Interviewer: The target is the conjugal transfer protein TraD from Chlamydiia: MNQSLEEEKKKLELKKSRLDAKEKKLKEKERKIRTRRLIELGGLVAKSGIEDLNNNELLGALLEIHEARKDEAKVKKWKEKGAKAFEKEHEEKGEALVVTFDEEPERDIKSQLRDLGFSWNRFRKEWYGYGKEEEIKKMFSNAKIEKVE

The starting design is a 91-residue minibinder: SSLADILAEIIKNPNLSKEEQAAALKAAFFQFQVSLAKDYLKEIVEGSGELSDDQKEELEELFDELKRAIESGSSAEINRALDLMEEVVSS

Co-folded model of the target and the binder:
Amino acid sequence: MNQSLEEEKKKLELKKSRLDAKEKKLKEKERKIRTRRLIELGGLVAKSGIEDLNNNELLGALLEIHEARKDEAKVKKWKEKGAKAFEKEHEEKGEALVVTFDEEPERDIKSQLRDLGFSWNRFRKEWYGYGKEEEIKKMFSNAKIEKVE
Amino acid sequence: SSLADILAEIIKNPNLSKEEQAAALKAAFFQFQVSLAKDYLKEIVEGSGELSDDQKEELEELFDELKRAIESGSSAEINRALDLMEEVVSS
Repeated sequence: MNQSLEEEKKKLELKKSRLDAKEKKLKEKERKIRTRRLIELGGLVAKSGIEDLNNNELLGALLEIHEARKDEAKVKKWKEKGAKAFEKEHEEKGEALVVTFDEEPERDIKSQLRDLGFSWNRFRKEWYGYGKEEEIKKMFSNAKIEKVE
Repeated sequence: SSLADILAEIIKNPNLSKEEQAAALKAAFFQFQVSLAKDYLKEIVEGSGELSDDQKEELEELFDELKRAIESGSSAEINRALDLMEEVVSS
């Protein structure tokens, strides 16, 4: 009787411990997602060139955006302006590309990739860089070339 | 001290020209972004066991890539660097 009751208490403690572990993992995932989002938002602030505003200026501008976002026509125009800015960057810089080979390429090919600014990732076994996809495909016809996103 | 305190001190400094002030604000903001990137790295490492020397070396290289991506403001580059860091840790 006492031994059976203690076995039931142990089972309950194990279930509680497993639930606590699951909650901890969920909170860790939530923090990670939030931190990633903050990094992305900070990148946009830097891209827009407003990271040198002081605290009152930046807060005031963000509050104006918060009030203006109720106007769907304005939000649509903001979206279009942002897309245009990213498109212009792609035209100047080219696209982010991943180049992979079935077998290790010749030394000359590796040198050409480095001259174009591509970097080797030994973990993923791929070359990463920027360029115009059609031009890169012509230069490395035996390679698989993919856009990032 | 917070990013807000650091920014306030830069703005209040009478010895900075307008150009020096703007540069200092940009640098402070960049260092704040680097601290967020370090927080992210810490979070993914906490979820794993002890890292090998190869994993540590690759994470250092990817962290440098992430810093460059943050300076560029490209979401694709930022997310790629973050995804690659997670893959290294979970390998």

Where do they meet?

Designer: Binder helix 2 lies along a target helix carrying R31, K32, R36 and I39. Binder helices 3 and 4 also reach the target's R122, F123 and R124 loop. Every structure and binding verdict here is computed rather than measured. Each step is compared with the baseline, the best design so far.

Interviewer: Will L36F let the binder engage the target more strongly?

Designer: No, about as strongly in the prediction, so leucine stays. Both side chains rest against target L38 and I39, and the larger ring finds no new partner.

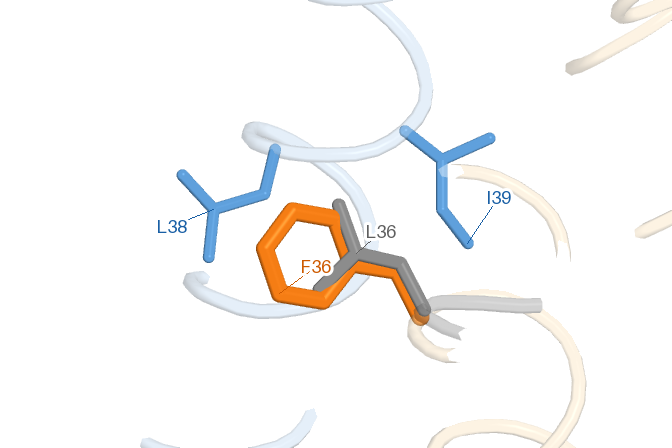
L36F beside target L38 and I39, with the old side chain gray, the new one orange and target residues blue. The close-ups each come from a single predicted structure, whose polar contacts are dashed; some don't hold up in repeat predictions, and the text doesn't count them.

Interviewer: Are L7I and N79D together favourable or unfavourable for binding?

Designer: Favourable, as modelled, and both enter the baseline. Binder I7 touches target N54 as well as N55. Position 79 trades hydrogen bonds to target R36 and E40 for a salt bridge with R36, while binder Y40 loses its hydrogen bond to that arginine. The bridge may outweigh repulsion from E40, but neither replacement is tested alone.

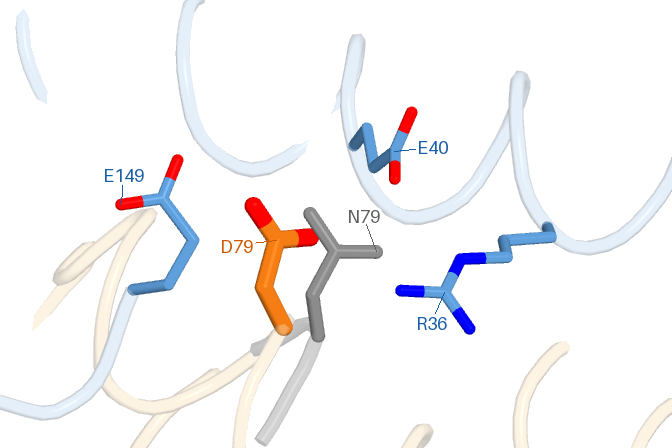
N79D with target R36, E40 and E149.

Interviewer: How does Y40D with E43K compare with the baseline in affinity?

Designer: It is predicted to fall far short, with no reliable placement. In the baseline, Y40 covers target K32, T35, R36 and I39, and binder E43 pairs with target R31. Removing the ring and putting lysine near arginine could both hurt.

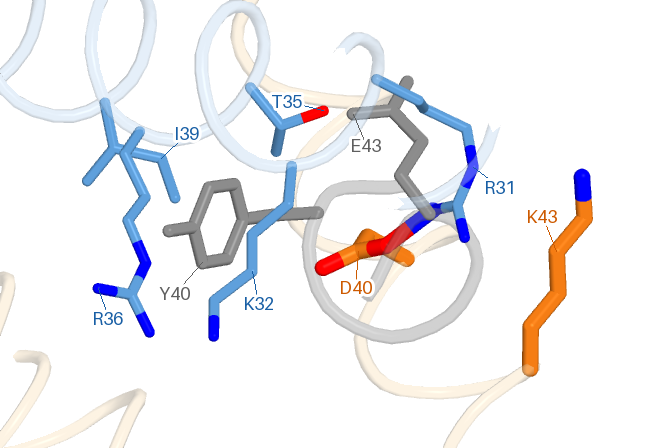
Y40D and E43K with target R31, K32, T35, R36 and I39.

Interviewer: Is binding lower or higher after K26N, E57I and A76Y?

Designer: Much lower, by prediction. Beforehand, binder K26 touches target E51, binder E57 pairs with target R122, and binder A76 grazes target Y128 and Y130. A lost charge pair or crowding by tyrosine is plausible, but the new arrangement is uncertain.

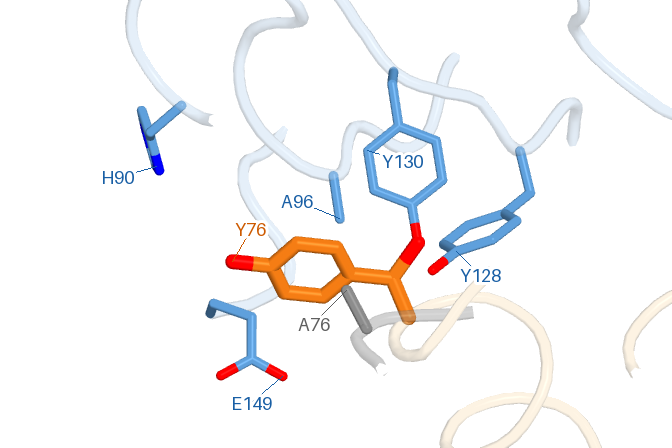
A76Y near target Y128 and Y130.

Interviewer: Is the version with E43R and R80E a better binder than the baseline?

Designer: No, it is expected to be poorer, and its position on the target is unclear. Binder E43 and R80 form salt bridges with target R31 and E126 respectively, so both reversals probably turn attraction into repulsion.

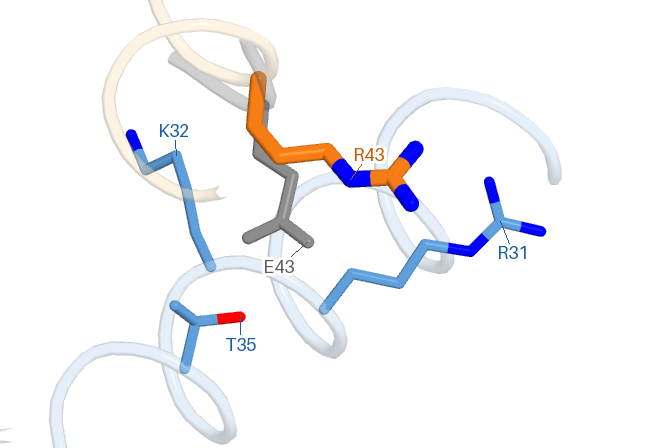
E43R with target R31, K32 and T35.

Interviewer: Does binding survive L25Y and F29N intact?

Designer: Yes, intact in the model, though neither is kept. Tyrosine adds target L53 to leucine's contacts with D52 and N54. Asparagine gives up the phenyl ring's packing against target G42, V45 and E51 for a hydrogen bond to the E51 backbone. Binder I7 and I11 also lose contacts, so gains and losses may cancel.

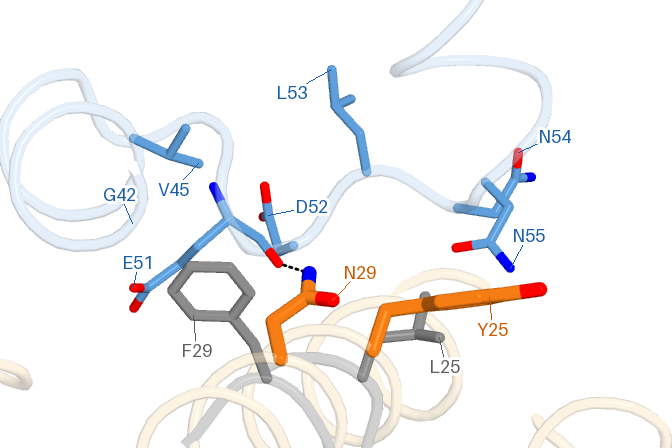
L25Y and F29N with target G42, V45 and E51 through N55.

Interviewer: Will S74T make the binder hold on more strongly?

Designer: No, predicted strength is about the same, so serine stays. It only brushes target K47 and K93, whereas threonine hydrogen-bonds to target E89. However, binder R80 and L84 lose their links to target E126 and R124, perhaps offsetting that bond.

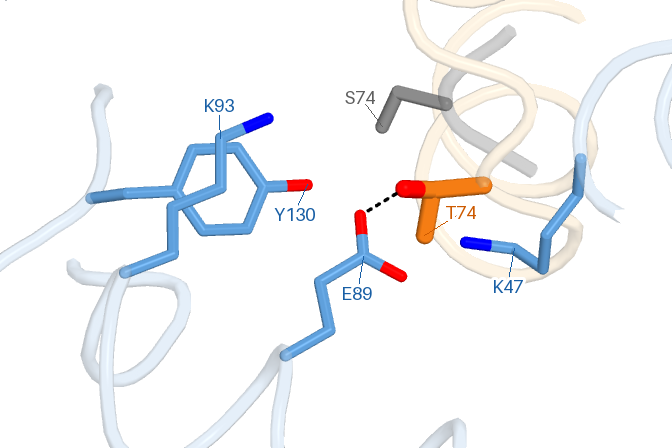
S74T with target K47, E89 and K93.

Interviewer: Are A22L, E58K and E61A favourable or unfavourable?

Designer: Strongly unfavourable, as computed, with no dependable bound structure. The original residues meet target D52, F123 and R122 respectively, the last through a salt bridge. Removing two acids and adding a lysine probably suits the target's arginine-bearing loop poorly, though the bulkier leucine may contribute.

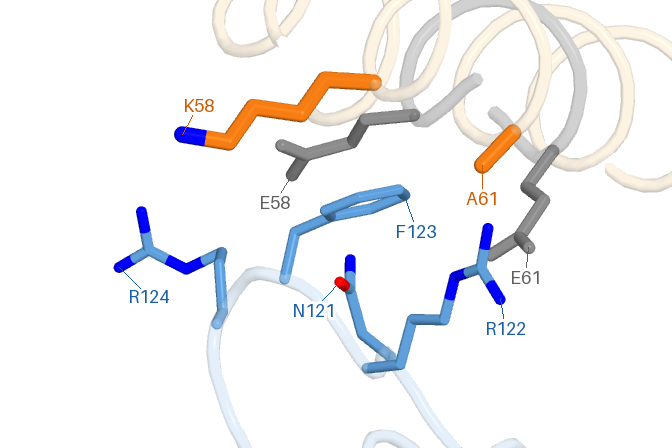
E58K and E61A with target N121 through R124.

Interviewer: How does L25Q compare in affinity?

Designer: It outperforms the baseline in the prediction and is carried forward. Glutamine touches target D52 and N54 just as leucine does, and its amide may suit those polar neighbours better. Elsewhere, binder I70 and E86 gain packing against target I39 and K32, while binder I7 leaves target N55.

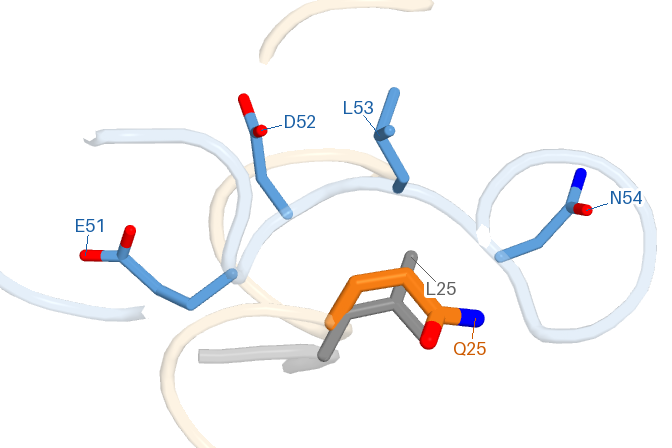
L25Q with target E51 through N54.

Interviewer: Is binding lower or higher after E43D?

Designer: Neither; computed binding is essentially the same, and the baseline stands. Glutamate touches target R31 and hydrogen-bonds to T35, while the shorter aspartate forms a salt bridge with R31 and touches K32. Binder E46 loses its own bridge to R31, so this looks like an even trade.

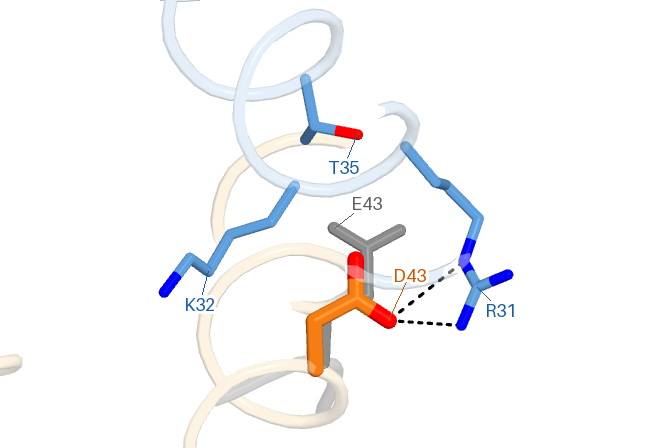
E43D with target R31, K32 and T35.

Interviewer: Do F29I, Y40D and D83A make a better binder?

Designer: No, a far poorer one is predicted, without a trustworthy pose. The replacements remove two rings lying along the target helix and binder D83's salt bridge with target R36. Y40D again accompanies a large drop, but its share cannot be separated.

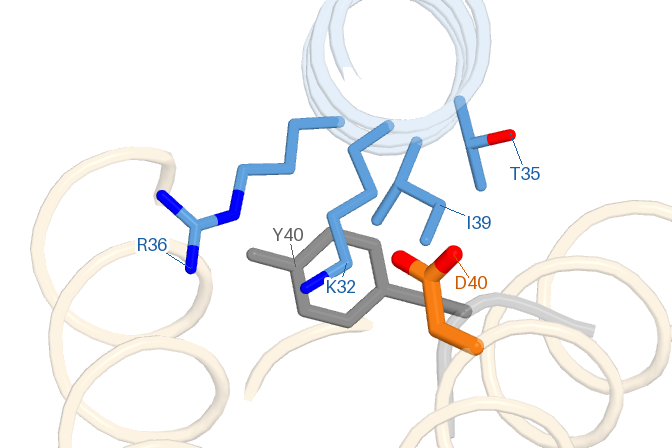
Y40D with target K32, T35, R36 and I39.

Interviewer: Does binding survive L82V and V88E intact?

Designer: No, it weakens sharply in the model, and the new contacts are unresolved. Binder L82 sits against target R36 and I39, and binder V88 skims target F123. Valine may be too short to fill leucine's place, and glutamate may be a poor neighbour for the ring.

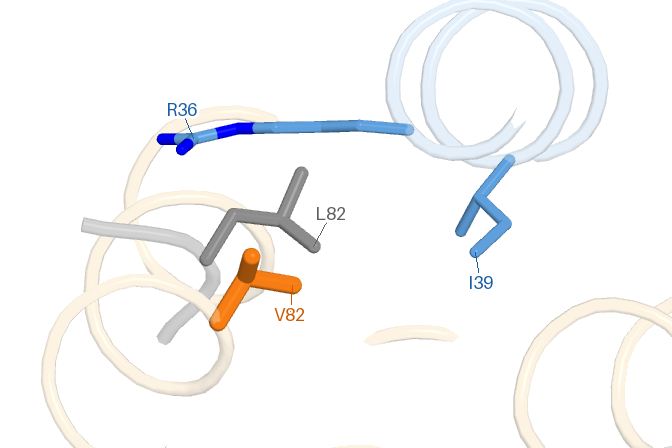
L82V with target R36 and I39.

Interviewer: Will Q33G let the binder engage more strongly?

Designer: No, less strongly, by prediction. Glutamine hydrogen-bonds to the backbone of target I39 and lies against G42, while glycine hardly reaches either. The binder shifts, and its Q25 moves from target D52 and N54 to E51 and L53. Glycine may also loosen the binder helix.

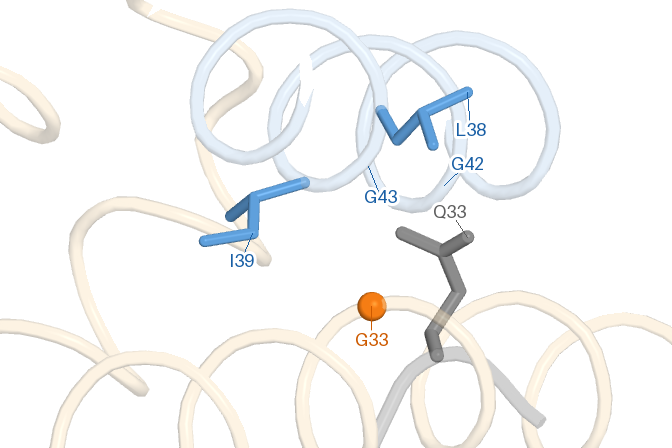
Q33G with target L38, I39, G42 and G43.

Interviewer: Is the combination of E43D, I70T and E87Y favourable or unfavourable?

Designer: Favourable in the prediction, and all three join the baseline. Binder D43 again pairs with target R31, and binder T70 loses most of isoleucine's contact with target I39. Position 87 exchanges a salt bridge with target R124 for packing against both F123 and R124, flat groups that suit tyrosine. Binder F29 and F30 also gain target A46, while binder Q33 loses its hydrogen bond. E43D alone looks neutral, so the gain probably involves the other replacements.

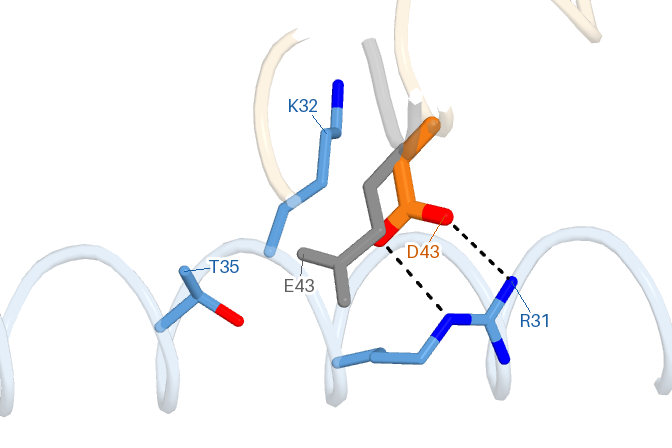
E43D beside target R31, K32 and T35.

Interviewer: How does L82F with D83Y compare in affinity?

Designer: Its modelled affinity falls far short of the baseline. Phenylalanine keeps leucine's contacts with target R36 and I39, but tyrosine gives up aspartate's salt bridge to R36 and finds no lasting partner. Binder Y40 also loses a regained hydrogen bond to R36. Disruption around that arginine is a likely cause, though either replacement could contribute.

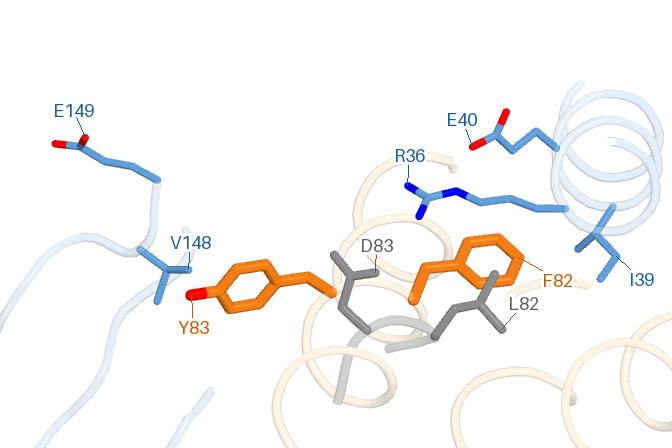
L82F and D83Y with target R36, I39 and E40.

Interviewer: Is binding lower or higher after L66T?

Designer: Much lower, as computed. Leucine only grazes target I39 and threonine has no stable target contact, so direct contacts do not explain the size of the drop. Binder Q25 loses target L53, and binder F29 and F30 lose target A46, suggesting that leucine supports the binder's own helix packing.

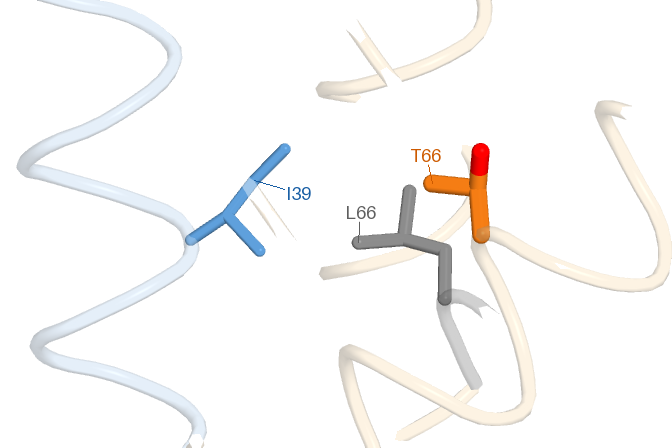
L66T with target I39.

Interviewer: Is the version with D79A and R80V a better binder?

Designer: No, it is predicted to be poorer. Alanine loses the salt bridge to target R36. Valine loses the one to target E126, although it touches Y128 and Y130. New hydrogen bonds from binder S74 and the A76 backbone apparently do not compensate.

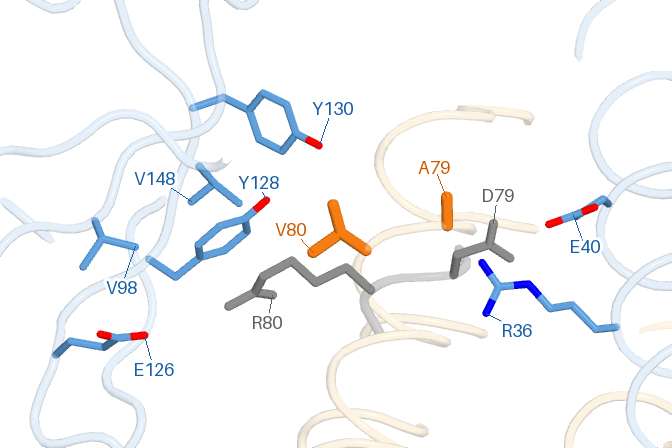
D79A and R80V with target R36, E126, Y128 and Y130.

Interviewer: Does binding survive F29L intact?

Designer: No, predicted binding weakens greatly. Leucine keeps target A46 and E51 but loses the ring's contacts with G42 and V45. Binder Q25 loses contacts too, and binder K26 loses its salt bridge to target E51. The ring appears valuable here, yet F29N with L25Y is tolerated in an earlier baseline, perhaps because a hydrogen bond and extra packing compensate.

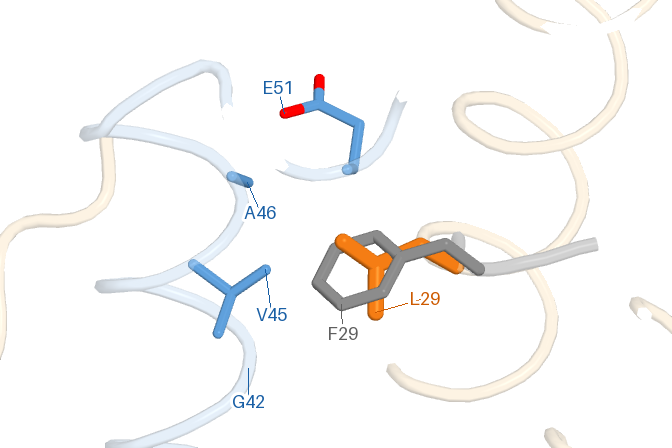
F29L with target G42, V45, A46 and E51.

Interviewer: Which design is best overall?

Designer: The one carrying L7I, L25Q, E43D, I70T, N79D and E87Y. It has a confidently modelled interface and is predicted to bind far better than the start: SSLADIIAEIIKNPNLSKEEQAAAQKAAFFQFQVSLAKDYLKDIVEGSGELSDDQKEELEELFDELKRATESGSSAEIDRALDLMEYVVSS

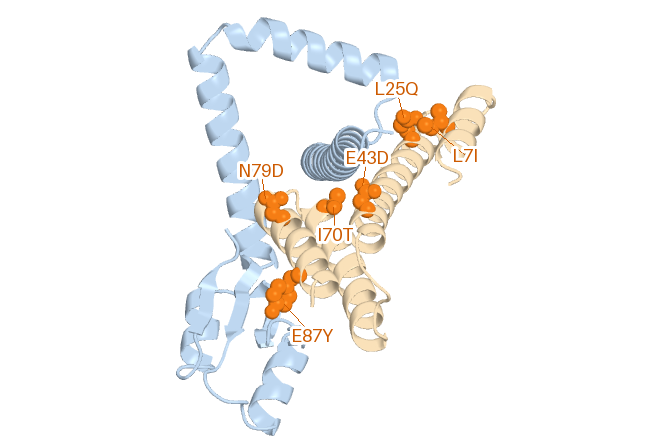
The final complex, with the target pale blue, the binder pale orange and side chains that differ from the start as orange spheres.

Interviewer: What does this target want from a binder?

Designer: The predictions favour acids facing its basic residues: binder D79, D83 and E86 around target R36, either acid at binder position 43 for target R31, and acids on binder helix 3 near target R122. Binder R80 supplies the positive partner for target E126.

For packing, they favour binder F29 and Y40 along the target helix, with glutamine at 33, leucine or phenylalanine at 36, and leucines at 66 and 82. At the edges, polar binder Q25 suits target D52 and N54, and aromatic binder Y87 sits against target F123 and R124.

They disfavour reversing paired charges, stripping acids from around target R36, and shrinking the binder's packing residues without compensation. The evidence for a preference is firmest at binder positions 25, 29, 33 and 66, where single replacements change the outcome. Most of the rest is inferred from grouped replacements and modelled contacts.